Researcher: A lone tryptophan sits among the strands and loops of the site on this target, a methyltransferase type 11 domain-containing protein from Ignavibacteria.

The target sequence: MKIIIGAGRTKYKGWFNTDKRILNVTDEKHFQRLFGKRKIDFILAEHVLEHLTIDQINMMIKNLEKYSNENLNIRIAVPDGNNSDNNYINMVKPGGTGDGSSDHKNLFTYKSLNKIFLKHRFRPTLVEYWDETGIFHSSYNDDEKGNILRSSVNDPRNKEDKLFYTSLIVDYHK

The starting antibody Fv: VH: QVQLKQSDAELVKPGASVKISCKASGYTSNNIIAHWVKQKPEQGLDWIGYINTRDDEIKYNEKFKDKVTLTADKSSSTASMHLNSLTSEDSAVYFCKRNYYRNMYWGQGTTLTVSS VL: DILMTQSHKFMSTSVGDRVSITCKASQDILQMLAWYQQKPGRSPKVLIYSASKRVTGVPDRFTGSGSGTDFTLTISNVQSEDLTDYFCQQMYEVPLTFGVGTKLELK

This is the structural model for those sequences.
């Protein structure tokens, strides 16, 4: 199965859309009800994890692991704390000026996000990120692992010569 | 097209200080992100450090932290590296590398010769 | 500091051959590795970033592979202009260390 967590209005052909009412990622009973004998192959979570505490993310990973195949891919997109633009950081930081930022719990970097998933033995593949020296890296294209609307190529705020918005995009797998 | 021009080669005496500059043209960003690299003949490349004017963030390779001071001037789009207390071990070619969007640009290099 | 080891300082080859240059990191650096070419008296030129992504304008004969600790730059159909120096650099954490380089020479 291919699952979108916190989908909002996002719909992709062949993906099962969920919101907190249908799938609360911290509630194993929701996983049992939805996935029972079926196994998850792909998870897409675009701009969800920054709204969760670290404990909630750990609970989510344990639930995903229990109800998934061994070839599970988890695609995460979150605001990138290493983005070199001060206007961007002020918008996305916890308590920042952007939509939903008042509810942000964390501003992740690839190191801080990877640390959480490595505790559960998930290996990261960095898809789109700023490194610690201010260089932007992307291998992102729309693919079968899940499309990210707030990617460098898809976000309408971006121009040919300047990135106004980027996400940290990481694939987690075993 | 973005172009990086580094200051001309320098011949200086031991104990002196020098400033190597790296000016960008065709570059329209409000922030300067500049890396500095040292290369001695027949030796590899040494990463010296970087400066990012977004948060005034400066990070140095520990082996250069007492030798080097990095600065940047947004109004002139110039990154600069100050080397102090020069010795013959500081004789090398110094490169600046600047980041803009998806691209990485290298200066032409500045040869520093420290000789009595 | 992360040590980047290029096991061969020199490699001999012939025009038209296939050659592989290796780079090993002292710890897991994911795919965060760049490959550079440097001709005498010139600045380094980026060939490959993120271990396997070719920079626009770099010939298809240059291929990067690997992740974690073991990385390879492969040059297929070596040309005379390829007979120069190659460096790897890890981009995982500061200081952003380089390998010592591999010089590709005519056999």
């Amino acid at each position: 199965m291919k699952i979108i967590i916190g989908a909002g209005r996002t719909k992709y052909k062949g993906w099962f859309n969920t919101d907190k009412r249908i799938l609360n990622v911290t509630d194993e009973k929701h996983f049992q009800r939805l996935f029972g004998k079926r196994k998850i192959d792909f998870i897409l979570a675009e701009h969800v994890l920054e709204h969760l505490t670290i404990d909630q993310i750990n609970m989510m990973i344990k639930n995903l692991e229990k109800y998934s195949n061994e070839n599970l891919n988890i695609r995460i997109a979150v605001p990138d704390g290493n983005n070199s633009d001060n206007n961007y950081i002020n918008m996305v930081k916890p308590g920042g000026t952007g939509d939903g930022s008042s509810d942000h719990k964390n501003l992740f970097t690839y190191k801080s996000l990877n640390k959480i998933f490595l505790k559960h033995r998930f290996r990261p593949t960095l898809v789109e990120y700023w490194d610690e020296t201010g260089i932007f890296h992307s291998s992102y294209n729309d693919d079968e692992k899940g499309n990210i609307l707030r990617s460098s190529v898809n976000d309408p705020r971006n121009k040919e010569d300047k990135l106004f918005y980027t996400s940290l995009i990481v694939d987690y797998h075993k | 097209q973005v172009q990086l021009k580094q200051s001309d080669a320098e011949l200086v005496k031991p104990g002196a200080s020098v400033k190597i500059s790296c000016k960008a043209s065709g570059y329209t960003s409000n922030n300067i992100i500049a890396h500095w690299v040292k290369q001695k003949p027949e030796q590899g490349l040494d990463w010296i450090g970087y400066i990012n004017t977004r948060d005034d963030e400066i990070k140095y390779n520990e082996k250069f932290k007492d030798k080097v001071t990095l600065t940047a001037d947004k109004s002139s789009s110039t990154a600069s590296m100050h080397l102090n207390s020069l010795t013959s071990e500081d004789s090398a070619v110094y490169f600046c590398k600047r980041n803009y969007y998806r691209n990485m640009y290298w200066g032409q290099g500045t040869t520093l010769t420290v000789s009595s | 500091d992360i040590l980047m080891t290029q096991s061969h300082k020199f490699m001999s080859t012939s025009v038209g051959d296939r050659v592989s240059i290796t780079c090993k990191a002292s710890q897991d650096i994911l795919q965060m590795l760049a490959w550079y070419q440097q001709k005498p008296g010139r600045s380094p030129k980026v060939l490959i970033y993120s271990a396997s992504k070719r920079v626009t304008g770099v010939p298809d004969r240059f291929t990067g592979s690997g992740s974690g600790t073991d990385f390879t730059l492969t040059i297929s159909n070596v040309q005379s202009e390829d007979l120069t120096d190659y460096f790897c650099q890890q981009m995982y954490e500061v200081p952003l260390t380089f390998g010592v380089g591999t010089k590709l020479e005519l056999k």

Modeller: Every structure and effect on binding here is computed, not measured. Numbering is sequential along each chain. HC and LC mark the antibody's heavy and light chains; unmarked residues are the target's.

Researcher: In CDR-H1, HC Ile33 grazes Ser84, Thr133 and Gly134. What does HC p.Ile33Gln do?

Modeller: It ranks level with the start, which remains the incumbent. The glutamine hydrogen-bonds to Ser84, but HC Asn31 loses its bond to that residue's backbone, probably an even trade.

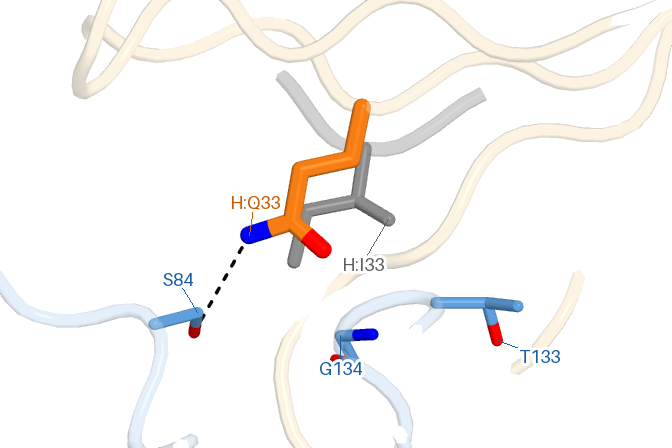
HC p.Ile33Gln beside Ser84, Thr133 and Gly134, with the old side chain gray, the new orange and target residues blue. Each close-up shows one of several predicted models, with close polar atoms joined by dashes; the text counts only contacts that most of the models share.

Researcher: And HC p.Ile33Lys/p.Tyr101Leu? HC Tyr101, in CDR-H3, brushes Phe136, Lys162 and Leu163.

Modeller: The pair ranks lower. No reliable pose emerges, and neither mutation can be blamed individually.

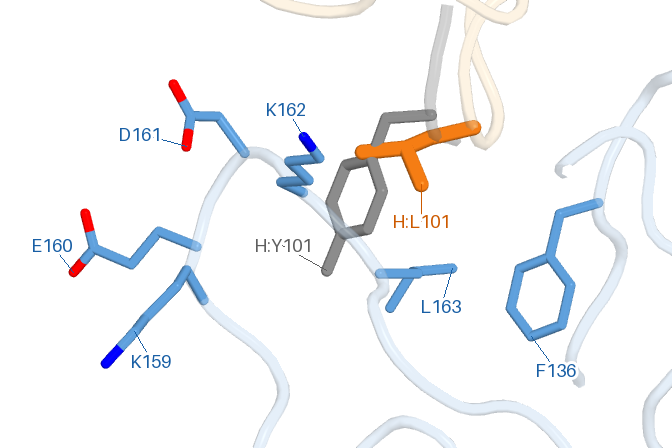
HC p.Tyr101Leu near Phe136, Lys162 and Leu163.

Researcher: What about trimming that lightly touching isoleucine with HC p.Ile33Val?

Modeller: It is predicted to be tolerated, without displacing the incumbent. Valine just reaches Thr133, suggesting that isoleucine's extra carbon contributes little.

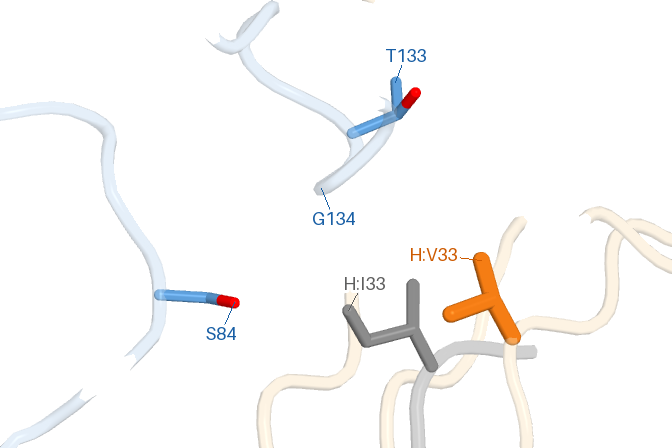
HC p.Ile33Val with Ser84, Thr133 and Gly134.

Researcher: LC Met32, in CDR-L1, rests against Tyr110 and Leu126. How does LC p.Met32Lys fare?

Modeller: It is less likely to bind, by the model. Its placement is uncertain, but a charge may be costly against those largely nonpolar side chains.

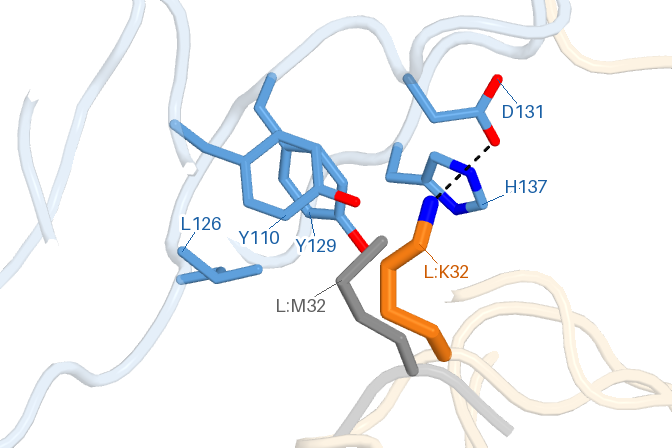
LC p.Met32Lys among Tyr110, Leu126 and Tyr129.

Researcher: HC Arg54, in CDR-H2, hydrogen-bonds to Asn83's backbone and lies against Asn83, Ser84, Asn86 and Ile89. What of HC p.Arg54Tyr?

Modeller: That ranks worse, with no dependable pose. In this background, a rigid ring may follow the polar loop less well than flexible arginine.

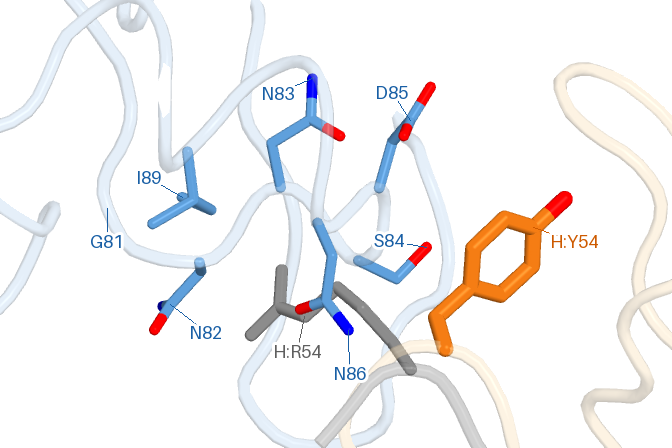
HC p.Arg54Tyr beside Asn83, Ser84, Asn86 and Ile89.

Researcher: HC p.Asp55Tyr/p.Tyr101Gly replaces a CDR-H2 aspartate lacking steady contact, plus the tyrosine brushing Lys162 and Leu163. The result?

Modeller: It is inferior by the score, and its contacts are unresolved. Glycine might loosen CDR-H3, though the new tyrosine could also be responsible.

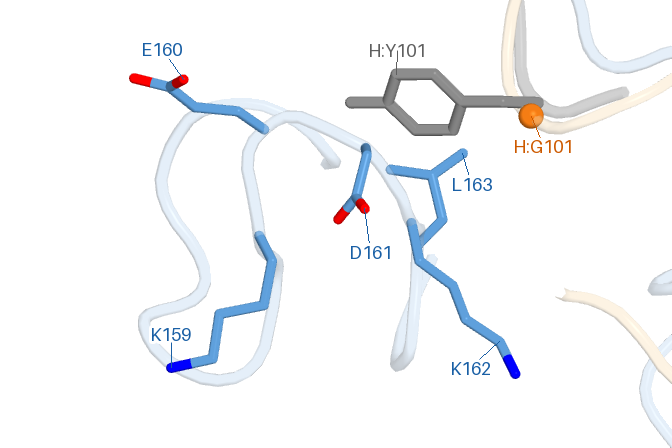
HC p.Tyr101Gly, laid onto the earlier design's pose, near Lys162 and Leu163.

Researcher: LC Gln31, in CDR-L1, hydrogen-bonds to Leu126's backbone. What happens with HC p.Arg54Asp/LC p.Gln31Gly?

Modeller: The variant ranks lower and cannot be placed reliably. Both original residues bond to target backbone, so either loss could matter.

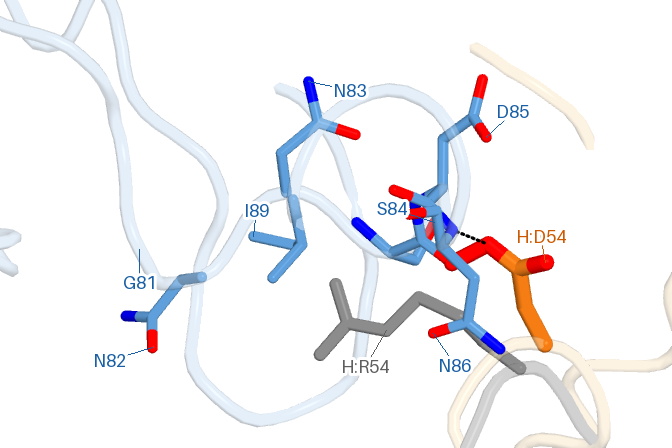
HC p.Arg54Asp near Asn83, Ser84 and Asn86.

Researcher: And longer replacements for those partners of Asn83 and Leu126, HC p.Arg54Gln/LC p.Gln31Met?

Modeller: They are predicted to be damaging together. No trustworthy pose shows why, although methionine lacks glutamine's hydrogen-bonding amide.

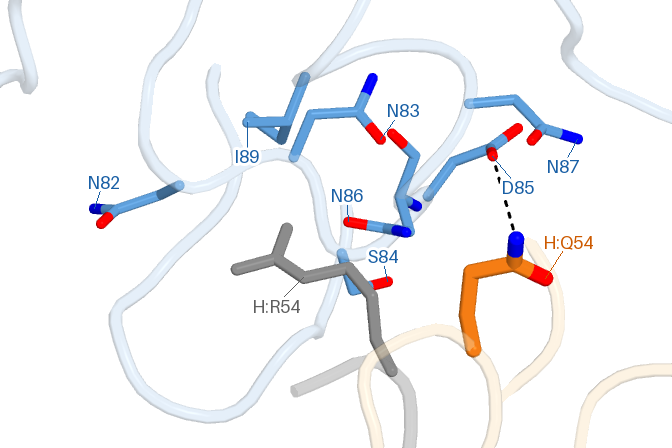
HC p.Arg54Gln alongside Asn83, Asn86 and Ile89.

Researcher: HC p.Ser29Leu/LC p.Met32Val changes a CDR-H1 serine without lasting contact and the methionine against Tyr110 and Leu126. How does it rank?

Modeller: Higher, so it becomes the incumbent. The valine sits against Tyr129, the leucine finds no steady partner, and HC Asn99 gains a hydrogen bond to Thr133. A compact hydrophobic residue may fit that strand better, but the mutations' contributions cannot be separated.

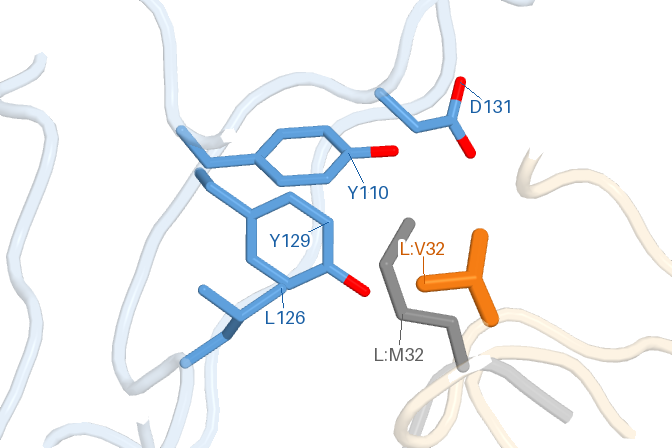
LC p.Met32Val among Tyr110, Leu126 and Tyr129.

Researcher: HC Tyr101 now presses against Trp130, Lys162 and Leu163, and bonds backbone to backbone with Phe136. What does HC p.Tyr101Gln do?

Modeller: It ranks far better and is carried forward. Glutamine keeps those contacts and adds a hydrogen bond to Leu163's backbone; its slim, flexible side chain probably reaches where the ring cannot. Elsewhere, HC Arg102 meets Leu163 and LC Ser50 bonds to Tyr129, while HC Tyr50 and HC Arg54 lose bonds to the backbones of Glu132 and Asn82, respectively.

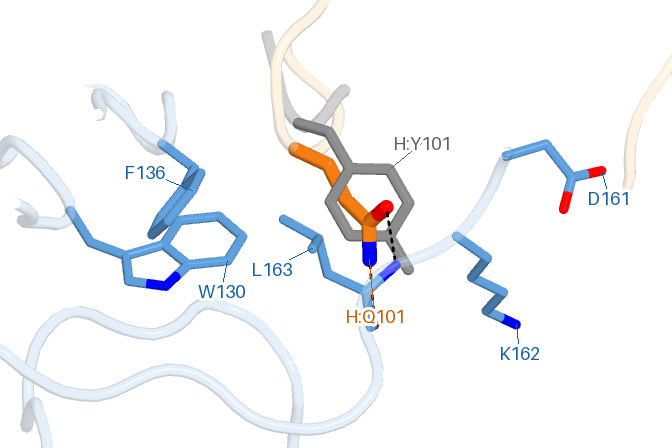
HC p.Tyr101Gln with Trp130, Phe136, Lys162 and Leu163.

Researcher: Its neighbour HC Arg102 leans on Phe136 and Leu163. What about HC p.Arg102Leu?

Modeller: By the model, it is far less likely to bind. Leucine retains only Phe136, HC Gln101 loses its packing against Trp130 and Leu163, and HC Arg54 its bond to Asn86. Arginine's reach may help seat CDR-H3.

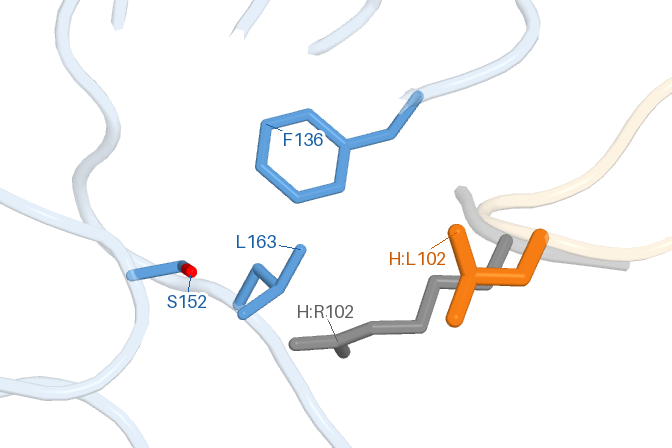
HC p.Arg102Leu beside Phe136, Ser152 and Leu163.

Researcher: HC Met104, in CDR-H3, contacts Ile135, and LC Val32 contacts Tyr129. What follows from HC p.Met104Tyr/LC p.Val32Tyr?

Modeller: A far lower rank, and no convincing pose. Either ring could crowd the interface.

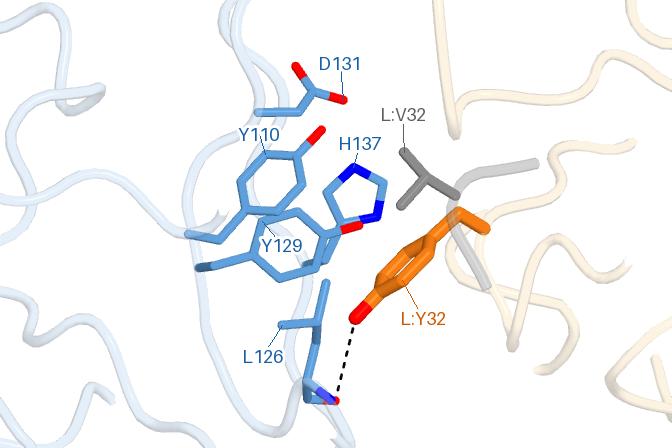
LC p.Val32Tyr near Tyr110, Leu126 and Tyr129.

Researcher: HC Arg54 currently bonds with Gly81, Asn83 and Asn86, while HC Tyr100, in CDR-H3, skims Ile135 and Lys162. And HC p.Arg54Asp/p.Tyr100Ser?

Modeller: It ranks about the same, so the incumbent stays. Aspartate only grazes Asn86, and serine Ile135. Some contacts elsewhere disappear, but LC Met91 gains Asp131 and Glu132, and HC Ile33 settles against Ser84. These may compensate, so the arginine appears replaceable in this background.

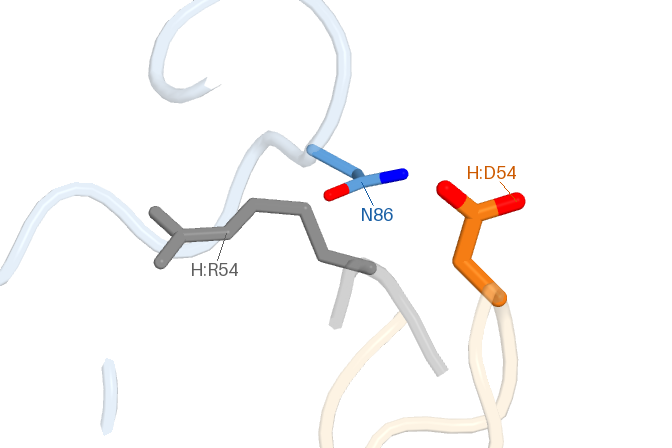
HC p.Arg54Asp near Asn86, with the old binder laid onto the new pose.

Researcher: HC p.Met104Asn/LC p.Tyr49Arg changes the methionine on Ile135 and a framework tyrosine on His137. How does it compare?

Modeller: It is superior by the score and becomes the incumbent. Asparagine scarcely reaches Ile135, while the new arginine spans Ile135 and His137; HC Arg54 loses its Asn86 bond. The light chain may take over the methionine's packing, though neither mutation earns credit alone.

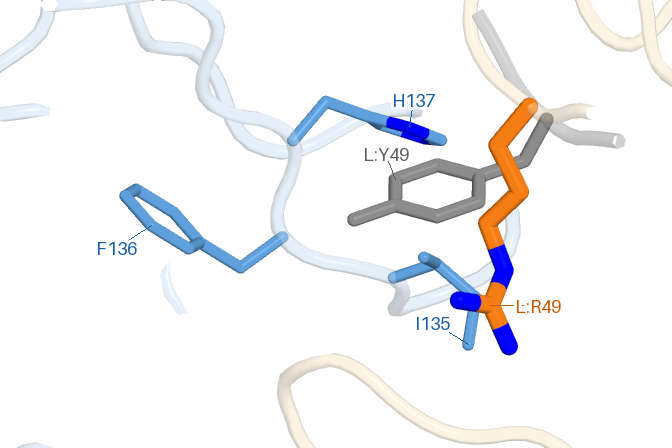
LC p.Tyr49Arg with Ile135, Phe136 and His137.

Researcher: LC Met91, in CDR-L3, lies against Thr133. What does LC p.Met91Lys bring?

Modeller: Little change in rank, and it is not kept. Lysine retains that contact and forms a salt bridge with Asp131, but HC Asn99 loses a bond to Thr133. That loss, or the cost of desolvating charges, may cancel the gain.

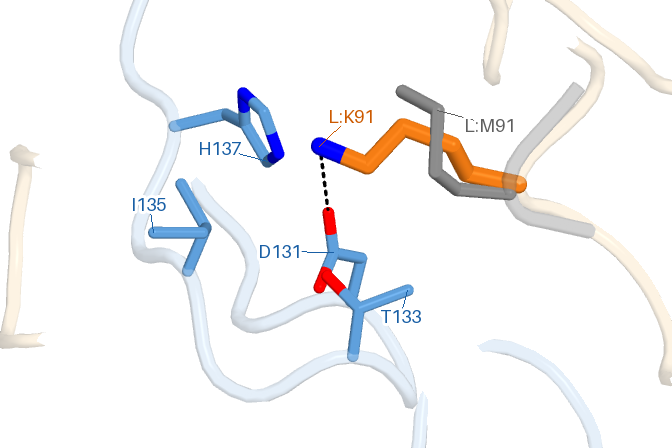
LC p.Met91Lys beside Asp131 and Thr133.

Researcher: LC Gln31 rests on Leu126 and bonds to its backbone. What about LC p.Gln31Gly alone?

Modeller: It is predicted to be severely damaging. Glycine holds no steady contact, LC Leu30 leaves Tyr110, and LC Ser50 loses its Tyr129 bond. New light-chain bonds to His137 and Ser138 apparently cannot compensate, suggesting that glutamine anchors CDR-L1.

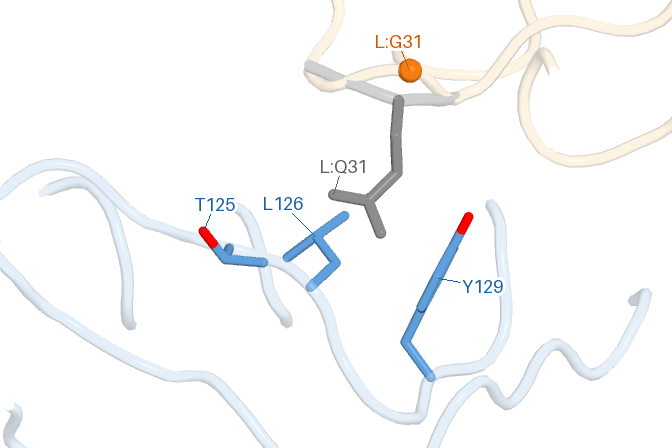
LC p.Gln31Gly near Thr125, Leu126 and Tyr129.

Researcher: Which design ranks best overall?

Modeller: The one combining HC p.Ser29Leu/p.Tyr101Gln/p.Met104Asn with LC p.Met32Val/p.Tyr49Arg. It ranks far higher than the start, with a confidently predicted interface.

Its sequence: VH: QVQLKQSDAELVKPGASVKISCKASGYTLNNIIAHWVKQKPEQGLDWIGYINTRDDEIKYNEKFKDKVTLTADKSSSTASMHLNSLTSEDSAVYFCKRNYQRNNYWGQGTTLTVSS VL: DILMTQSHKFMSTSVGDRVSITCKASQDILQVLAWYQQKPGRSPKVLIRSASKRVTGVPDRFTGSGSGTDFTLTISNVQSEDLTDYFCQQMYEVPLTFGVGTKLELK

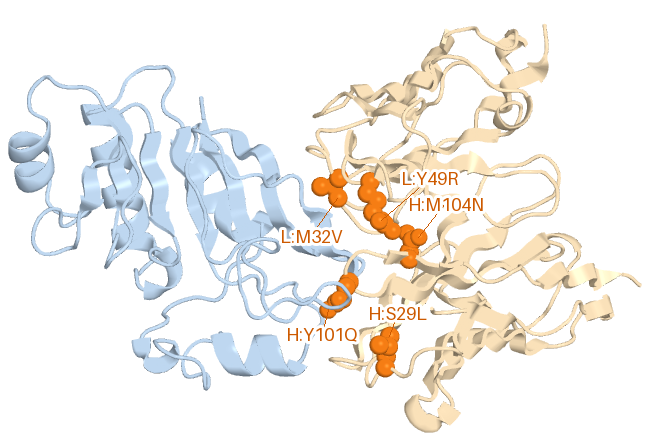
The final complex, with target pale blue, binder pale orange and side chains differing from the start as orange spheres.

Researcher: What does this target want from a binder?

Modeller: The predictions favor glutamines that both pack and hydrogen-bond to target backbone: HC Gln101 at Leu163 and LC Gln31 at Leu126. They also favor the long HC Arg102 against Leu163. Around these, HC His35 and HC Asn99 hold Thr133, and LC Leu30 covers Tyr110, Pro124 and Leu126.

Paired mutations lend more tentative support to compact LC Val32 against Tyr129 and long LC Arg49 across Ile135 and His137. HC position 33 accepts some variety, while the need for HC Arg54 seems to depend on its background.

The predictions disfavor glycine at LC 31, lysine at LC 32, leucine at HC 102, and tyrosines together at HC 104 and LC 32. An added hydrogen bond or salt bridge may bring no predicted benefit when it displaces an existing bond.